# Mutating an antibody Fv against an anti-sigma factor antagonist

Target, an anti-sigma factor antagonist from Cyanobacteriota: MFHFTGQLDAYSEKQFLSYVTDVLKANASPTVLDLSKIDFLDSSGLGALVQLAKQCKDAKRSFVMVGNARVTQTVKLVRLEEFLHLVNDLQTAFTQLAA

Starting Fv, with heavy (HC) and light (LC) chains each numbered sequentially: VH: QVQLVQSGAEVKKPGASVKVSCKAFGYTFTSHYMHWVRQAPGQGLEWVGWISPKRGGTNYAQKFQGRVTMTRDTSISTAYMELSRLRSDDTAVYYCARPNELPFGFAIWGQGTMVTVSS VL: DIQMTQSPSSVSASVGDRVTIACRASESIYALLNWYQQRPGKAPQLLIYAAAKLESGVPSRFSGSGSGTDFTLTINSLQPEDFATYYCQQDLRSRKTFGGGTKLEIK

Co-folded model of the target and the binder:
């Protein structure tokens, strides 16, 4: 489970990917990415989320992402909410992983 | 009114450096990345790089690595692009540009700065 | 870096025509594609972002479509002021790249 705050953008995306990738190497658990506290997301940050989701899909690892109003607006503008398994809260995320 | 105002035209010799400025008006300078895009006469648009005015971090197109430096001064809401070891094929209009509020795309452009490199 | 290829490089058309301009990415960029118009002697102007969304103030005769690697800009009922060069640009990676441009000439 990952909790992120602040900005996921062109500046931070490499650090974000490096951090998550390193943790995922250490275990095979489903990935829950909690972005409910993110206050900024640009196209480069969105590109990083797509790359992570693709890595999980290729490794047959479950992936679910929790958003907020800004994250949801950005993801829906580019029609990626299904690919990213975007949900509104942690409870929904864990319910989806149990199914 | 949101706008970007760039410094005036420059004429340079090969081997010199040029520093172009881009002053932001009508929005919080640190809230958006600043991008630089150039266009040689009769040619297409070429992305040069970005700077985060809030954090100072940069990323450059591969062909400009080692020759371009982007900086900013947040106290006067101004971004800078410096290109060194100029060559004649660096002759171009250099634009600063900012994304829309979402942000996606380059919605706000400076007027452009013509840099001419000739011997 | 992601390569962006536009076609055709130029097109001639008459007022009232429907014009279609193509853009291809070297790898999937999903819907993260922008279109710009540049009139002679002017800075570029954002037309469409996220493949199909019109920027504020852009006439409805402009539309964008596509996802993945293949994208299209369509101008319905071409007007004299649409004489310009059009560029696509990928917005997926931190390092942005533009297509080579398509020059639209009005007969």
């Amino acid at each position: 489970m990952f909790h992120f705050t602040g900005q996921l953008d062109a500046y931070s995306e490499k650090q974000f990917l490096s951090y998550v990738t390193d943790v995922l190497k250490a275990n095979a658990s489903p990935t829950v990415l909690d972005l409910s506290k993110i206050d900024f997301l640009d196209s480069s940050g969105l590109g990083a989320l797509v790359q992570l989701a693709k890595q999980c899909k290729d490794a047959k690892r479950s992936f679910v992402m929790v958003g907020n109003a800004r994250v949801t607006q950005t993801v829906k503008l580019v029609r990626l909410e299904e690919f990213l398994h975007l949900v509104n809260d942690l409870q929904t995320a864990f319910t989806q992983l149990a199914a | 009114q949101v706008q970007l105002v760039q410094s005036g035209a420059e004429v340079k010799k090969p081997g010199a450096s040029v520093k172009v400025s881009c002053k932001a008006f009508g929005y919080t300078f640190t809230s958006h990345y600043m991008h630089w895009v150039r266009q040689a006469p009769g040619q297409g648009l070429e992305w040069v790089g970005w700077i985060s005015p809030k954090r100072g971090g940069t990323n450059y197109a591969q062909k400009f690595q080692g020759r371009v430096t982007m900086t900013r001064d947040t106290s006067i809401s101004t971004a800078y692009m410096e290109l060194s070891r100029l060559r004649s094929d660096d002759t171009a209009v250099y634009y600063c540009a900012r994304p829309n509020e979402l942000p996606f795309g380059f919605a706000i452009w400076g007027q452009g700065t013509m840099v001419t490199v000739s011997s | 870096d992601i390569q962006m290829t536009q076609s055709p490089s130029s097109v001639s058309a008459s007022v009232g025509d429907r014009v279609t301009i193509a853009c291809r990415a070297s790898e999937s960029i999903y819907a993260l594609l922008n279109w710009y118009q540049q009139r002679p002697g002017k800075a570029p102007q954002l037309l469409i972002y996220a493949a199909a969304k019109l920027e504020s103030g852009v006439p409805s005769r402009f539309s964008g479509s596509g996802s993945g690697t293949d994208f299209t800009l369509t101008i319905n009922s071409l007007q004299p002021e649409d004489f310009a060069t059009y560029y696509c640009q990928q917005d997926l990676r931190s390092r942005k790249t533009f297509g080579g441009g398509t020059k639209l000439e009005i007969k």

All structures here are computed, and every effect on binding is a prediction rather than a measurement.

## 1. LC Y30→H

In the computational screen, LC Y30→H is predicted to leave binding about unchanged. This CDR-L1 tyrosine rests against target V50 and L80. Histidine keeps both contacts and also reaches target F83, suggesting that either ring can cover this hydrophobic patch. The starting design remains the running best.

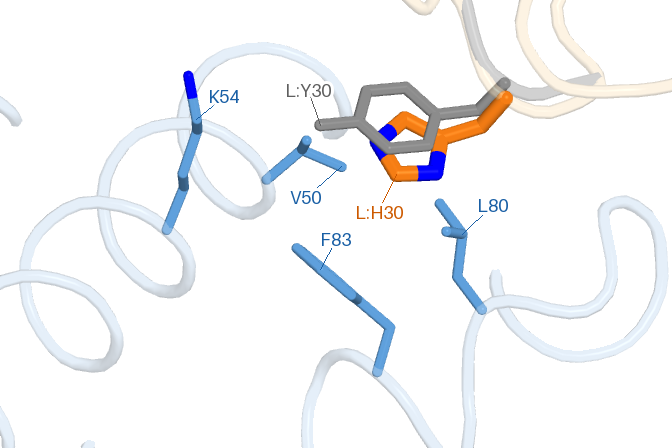
LC Y30→H beside target V50, K54, L80 and F83, with the old side chain gray, the new one orange and target residues blue. Only one of the repeated predictions is pictured each time, with dashes for its possible hydrogen bonds; a bond that most other predictions lack is treated as absent in the text.

## 2. LC K96→T

LC K96→T is a large predicted loss for binding. The CDR-L3 lysine hydrogen-bonds to target S43 and S44, and threonine is probably too short to do the same. The mutant has no reliable bound structure to confirm this. Lysine stays.

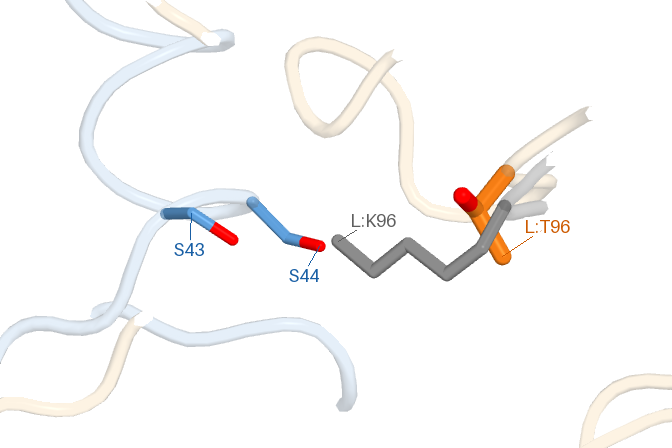
LC K96→T with target S43 and S44.

## 3. HC R55→L

For HC R55→L, the computed call is weaker binding than the running best. The CDR-H2 arginine forms a salt bridge with target D9 and lies against target Y11. Leucine cannot be placed with confidence, but it has no charge or polar group to offer, a plausible reason for the setback. Arginine stays.

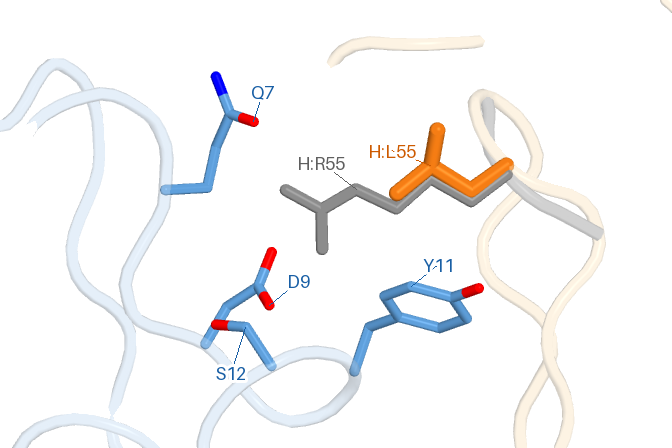
HC R55→L with target Q7, D9, Y11 and S12.

## 4. LC K96→S

LC K96→S is modelled as probably looser than the running best and is set aside. Serine's contacts are uncertain, as is the reason it costs less than threonine. Both results suggest that a short hydroxyl side chain cannot replace lysine's long reach to target S43 and S44.

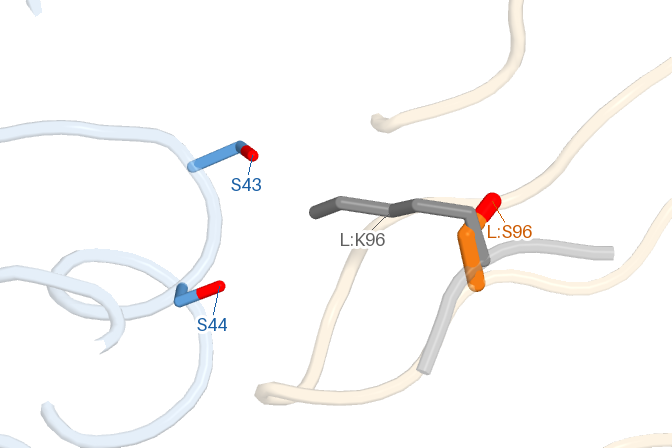
LC K96→S with target S43 and S44.

## 5. HC Y33→N + HC R55→M

The screen predicts that HC Y33→N + HC R55→M weakens binding. The CDR-H1 tyrosine covers target D9, A10 and Y11, hydrogen-bonding to D9 and the Y11 backbone. Neither replacement has a dependable position. Losing the ring, the arginine's salt bridge or both could be responsible, and the pair is dropped.

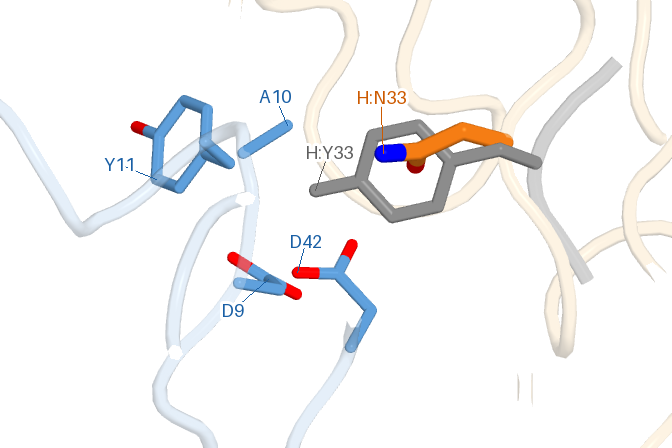
HC Y33→N with target D9, A10, Y11 and D42.

## 6. LC A50→L

LC A50→L is a predicted loss for binding. The CDR-L2 alanine only grazes target V78, but a faint contact need not mean spare room. Leucine may crowd the interface, although its placement is too uncertain to show a clash. Alanine stays.

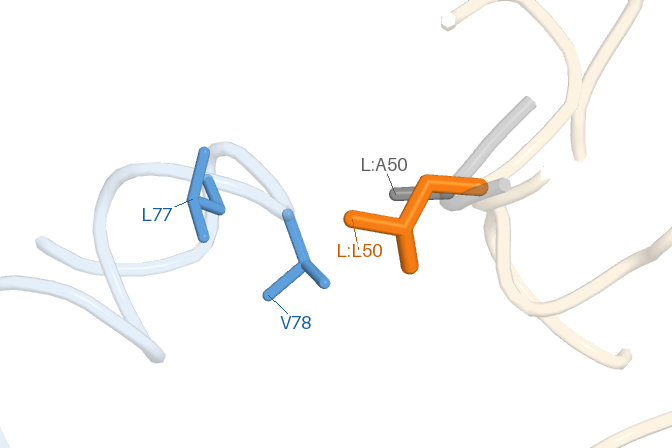
LC A50→L with target L77 and V78.

## 7. HC Y33→R + HC R55→E

For HC Y33→R + HC R55→E, computed binding is weakened relative to the running best. The mutant gives up the ring over target D9, A10 and Y11, and puts an acid where arginine pairs with D9. Charge repulsion is plausible, but the new contacts are unresolved and neither mutation is tested alone. Neither is kept.

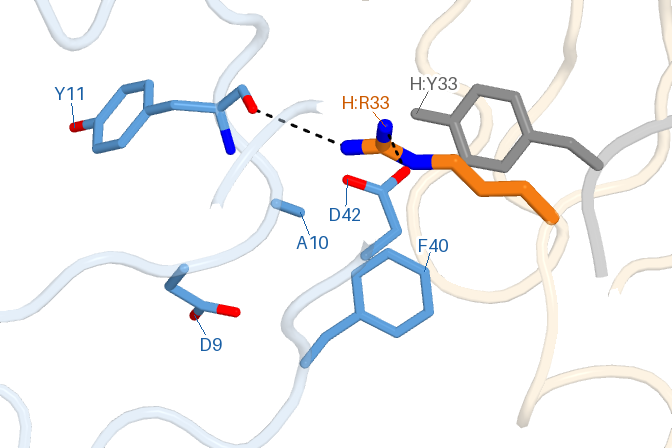
HC Y33→R with target D9, A10, Y11, F40 and D42.

## 8. HC R55→F

HC R55→F is flagged by the prediction as probably looser than the running best. A ring could in principle lie against target Y11, but no trustworthy arrangement emerges, and phenylalanine cannot pair with target D9. As with leucine, hydrophobic bulk seems a poor substitute for arginine's polar tip. The starting design still leads.

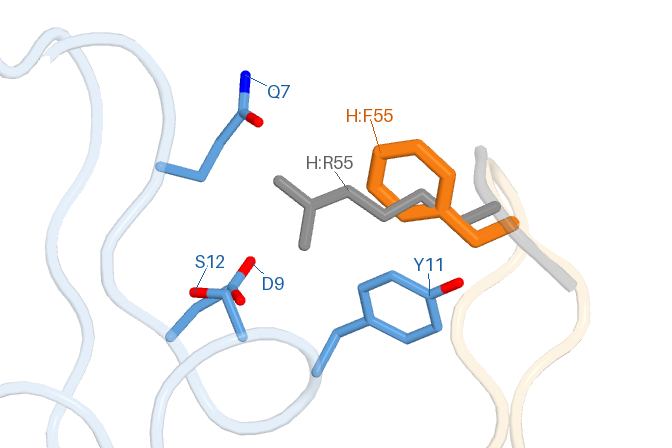
HC R55→F with target Q7, D9, Y11 and S12.

## 9. HC Y33→F + LC L32→F

In the screen, HC Y33→F + LC L32→F is predicted to strengthen binding. HC F33 gives up the tyrosine's hydrogen bonds but still covers target D9, A10 and Y11. In CDR-L1, leucine meets only target L46, whereas LC F32 spreads across target S43, L46, G47, V50, V78 and L80. Elsewhere, LC S94 gains contact with target A10 and a hydrogen bond to target E13, while LC D91 stops packing against target S43.

Better filling of a largely hydrophobic surface between helices is a reasonable explanation, though the two mutations' contributions cannot be separated. Both enter the running best.

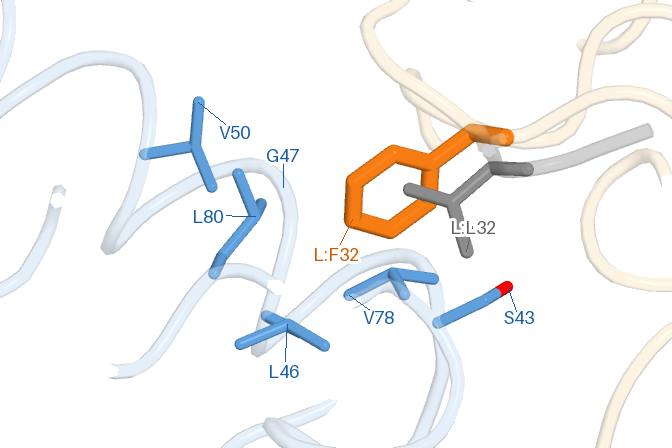
LC L32→F with target S43, L46, G47, V50, V78 and L80.

## 10. LC K53→R

LC K53→R is a predicted gain for binding. The CDR-L2 lysine simply leans on target L77. Arginine preserves that contact and adds hydrogen bonds to the backbone of target K76 and L77. Its broad guanidinium group probably suits the carbonyls exposed near the end of this helix. The mutation is carried forward.

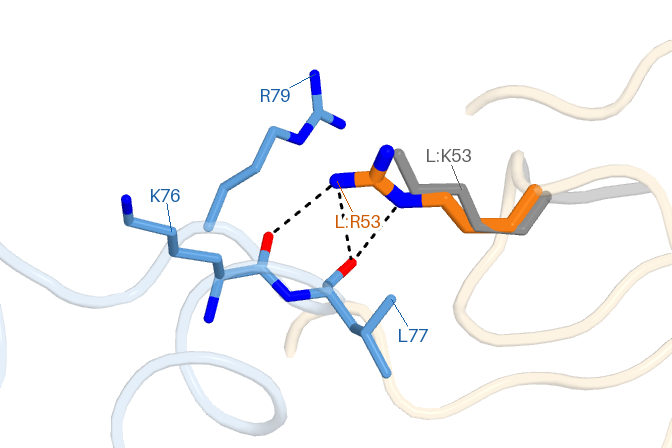
LC K53→R with target K76, L77 and R79.

## 11. LC Y49→F

For LC Y49→F, the computed call is essentially unchanged binding. This framework tyrosine just brushes target L77, and phenylalanine makes no lasting target contact. The hydroxyl appears to contribute little, and the running best keeps tyrosine.

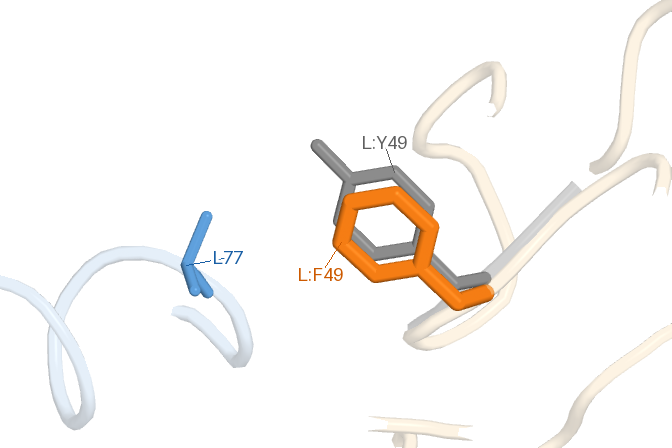
LC Y49→F with target L77.

## 12. HC S31→V + LC D91→S

HC S31→V + LC D91→S is modelled as probably indistinguishable from the running best. Either residue at HC 31, in CDR-H1, only skims target F40. In CDR-L3, serine retains the backbone hydrogen bond to target S43 but loses the one from aspartate's side chain. LC A50 gains contact with target L77, while HC F104 loses its packing against target T74 and L77. These shifts may offset one another, and neither mutation is kept.

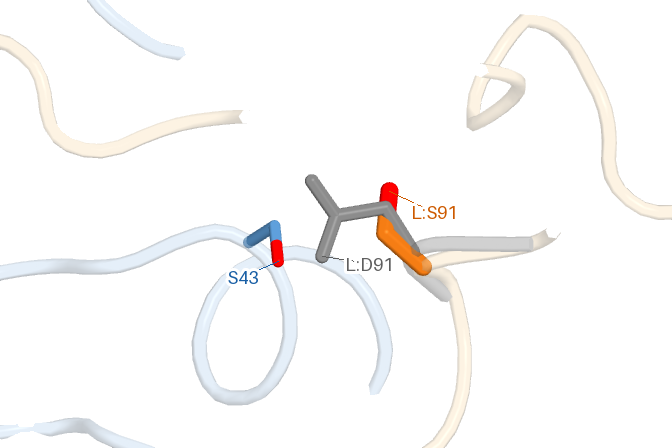
LC D91→S with target S43.

## 13. HC L102→G

The screen predicts that HC L102→G leaves binding much the same. This CDR-H3 position trades packing against target L77 for a backbone hydrogen bond to target T74, and the LC R93 backbone gains one to target S44. The exchange appears roughly even, so leucine stays.

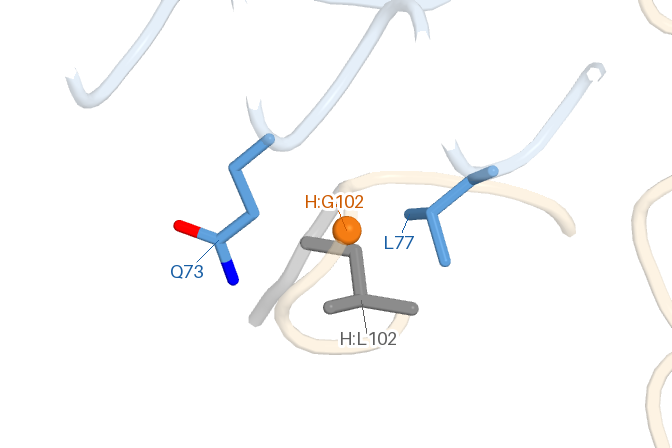
HC L102→G with target Q73 and L77.

## 14. HC P103→G

HC P103→G is a computed gain for binding. The CDR-H3 proline sits against target F40 and D42. Glycine instead hydrogen-bonds through its backbone to target S43, including a backbone-to-backbone bond. Unlike proline, it has an amide hydrogen to donate, and its flexibility probably lets the loop settle. The HC L102 backbone also gains a hydrogen bond to target R70, and LC A50 meets target L77. Glycine joins the running best.

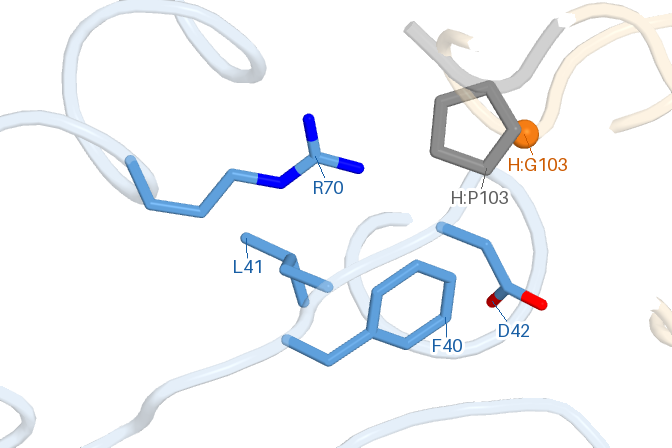
HC P103→G with target F40, L41, D42 and R70.

## 15. LC F32→L + LC R53→K

For LC F32→L + LC R53→K, predicted binding is weakened relative to the running best. Leucine still touches target S43 and V78 but leaves L46, G47 and V50. Lysine loses the bonds to the target K76 and L77 backbone, and removing arginine's close approach to the like-charged target R79 evidently does not compensate.

Elsewhere, HC F104 loses target V78, LC A50 loses target L77, and LC K96 loses its hydrogen bond to target S43. The result supports LC F32 and R53 as a pair, and both stay.

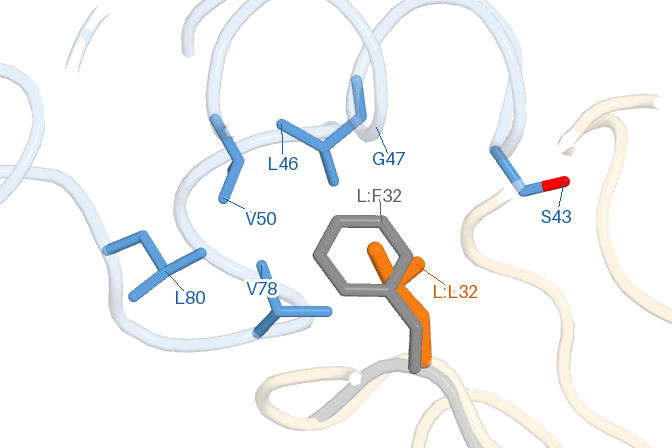
LC F32→L with target S43, L46, G47, V50, V78 and L80.

## 16. HC L102→Q

HC L102→Q is predicted to be probably no different from the running best. Glutamine still lies against target L77, although the backbone hydrogen bond to target R70 disappears. Together with the glycine result, this suggests a tolerant position. Leucine is retained.

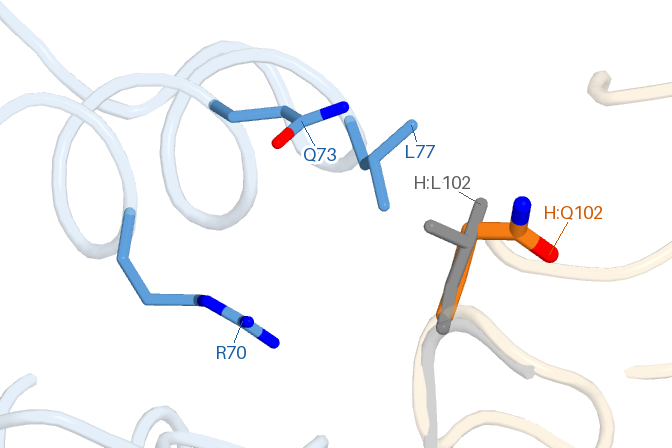
HC L102→Q with target R70, Q73 and L77.

## The best design

The overall best carries HC Y33→F + HC P103→G + LC L32→F + LC K53→R. Its predicted binding is far better than the starting design's, and its interface is modelled with confidence.

Final sequence: VH: QVQLVQSGAEVKKPGASVKVSCKAFGYTFTSHFMHWVRQAPGQGLEWVGWISPKRGGTNYAQKFQGRVTMTRDTSISTAYMELSRLRSDDTAVYYCARPNELGFGFAIWGQGTMVTVSS VL: DIQMTQSPSSVSASVGDRVTIACRASESIYAFLNWYQQRPGKAPQLLIYAAARLESGVPSRFSGSGSGTDFTLTINSLQPEDFATYYCQQDLRSRKTFGGGTKLEIK

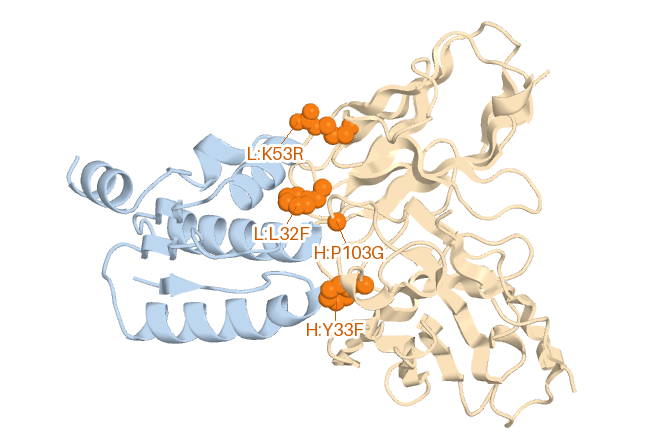
The final complex, with the target pale blue, the binder pale orange and side chains that differ from the start as orange spheres.

## What this target wants

The predictions favor aromatic rings on two target surfaces. LC F32 and Y30 together cover the helical patch of target L46, V50, V78 and L80, with HC F104 alongside at target T74 and L77. HC F33 and W50 cover target A10 and Y11.

They also favor long, basic hydrogen-bond donors: LC K96 for target S43 and S44, LC R53 for the target K76 and L77 backbone, and HC R55 beside target Y11. In the final model, HC R55 bonds to target Q7 rather than D9. At HC 103, glycine is preferred to proline, apparently because its backbone can engage target S43.

The predictions argue against shortening LC K96, making HC R55 hydrophobic or enlarging LC A50 to leucine. LC 30, LC 49 and HC 102 accept the substitutions tried, with no clear predicted gain.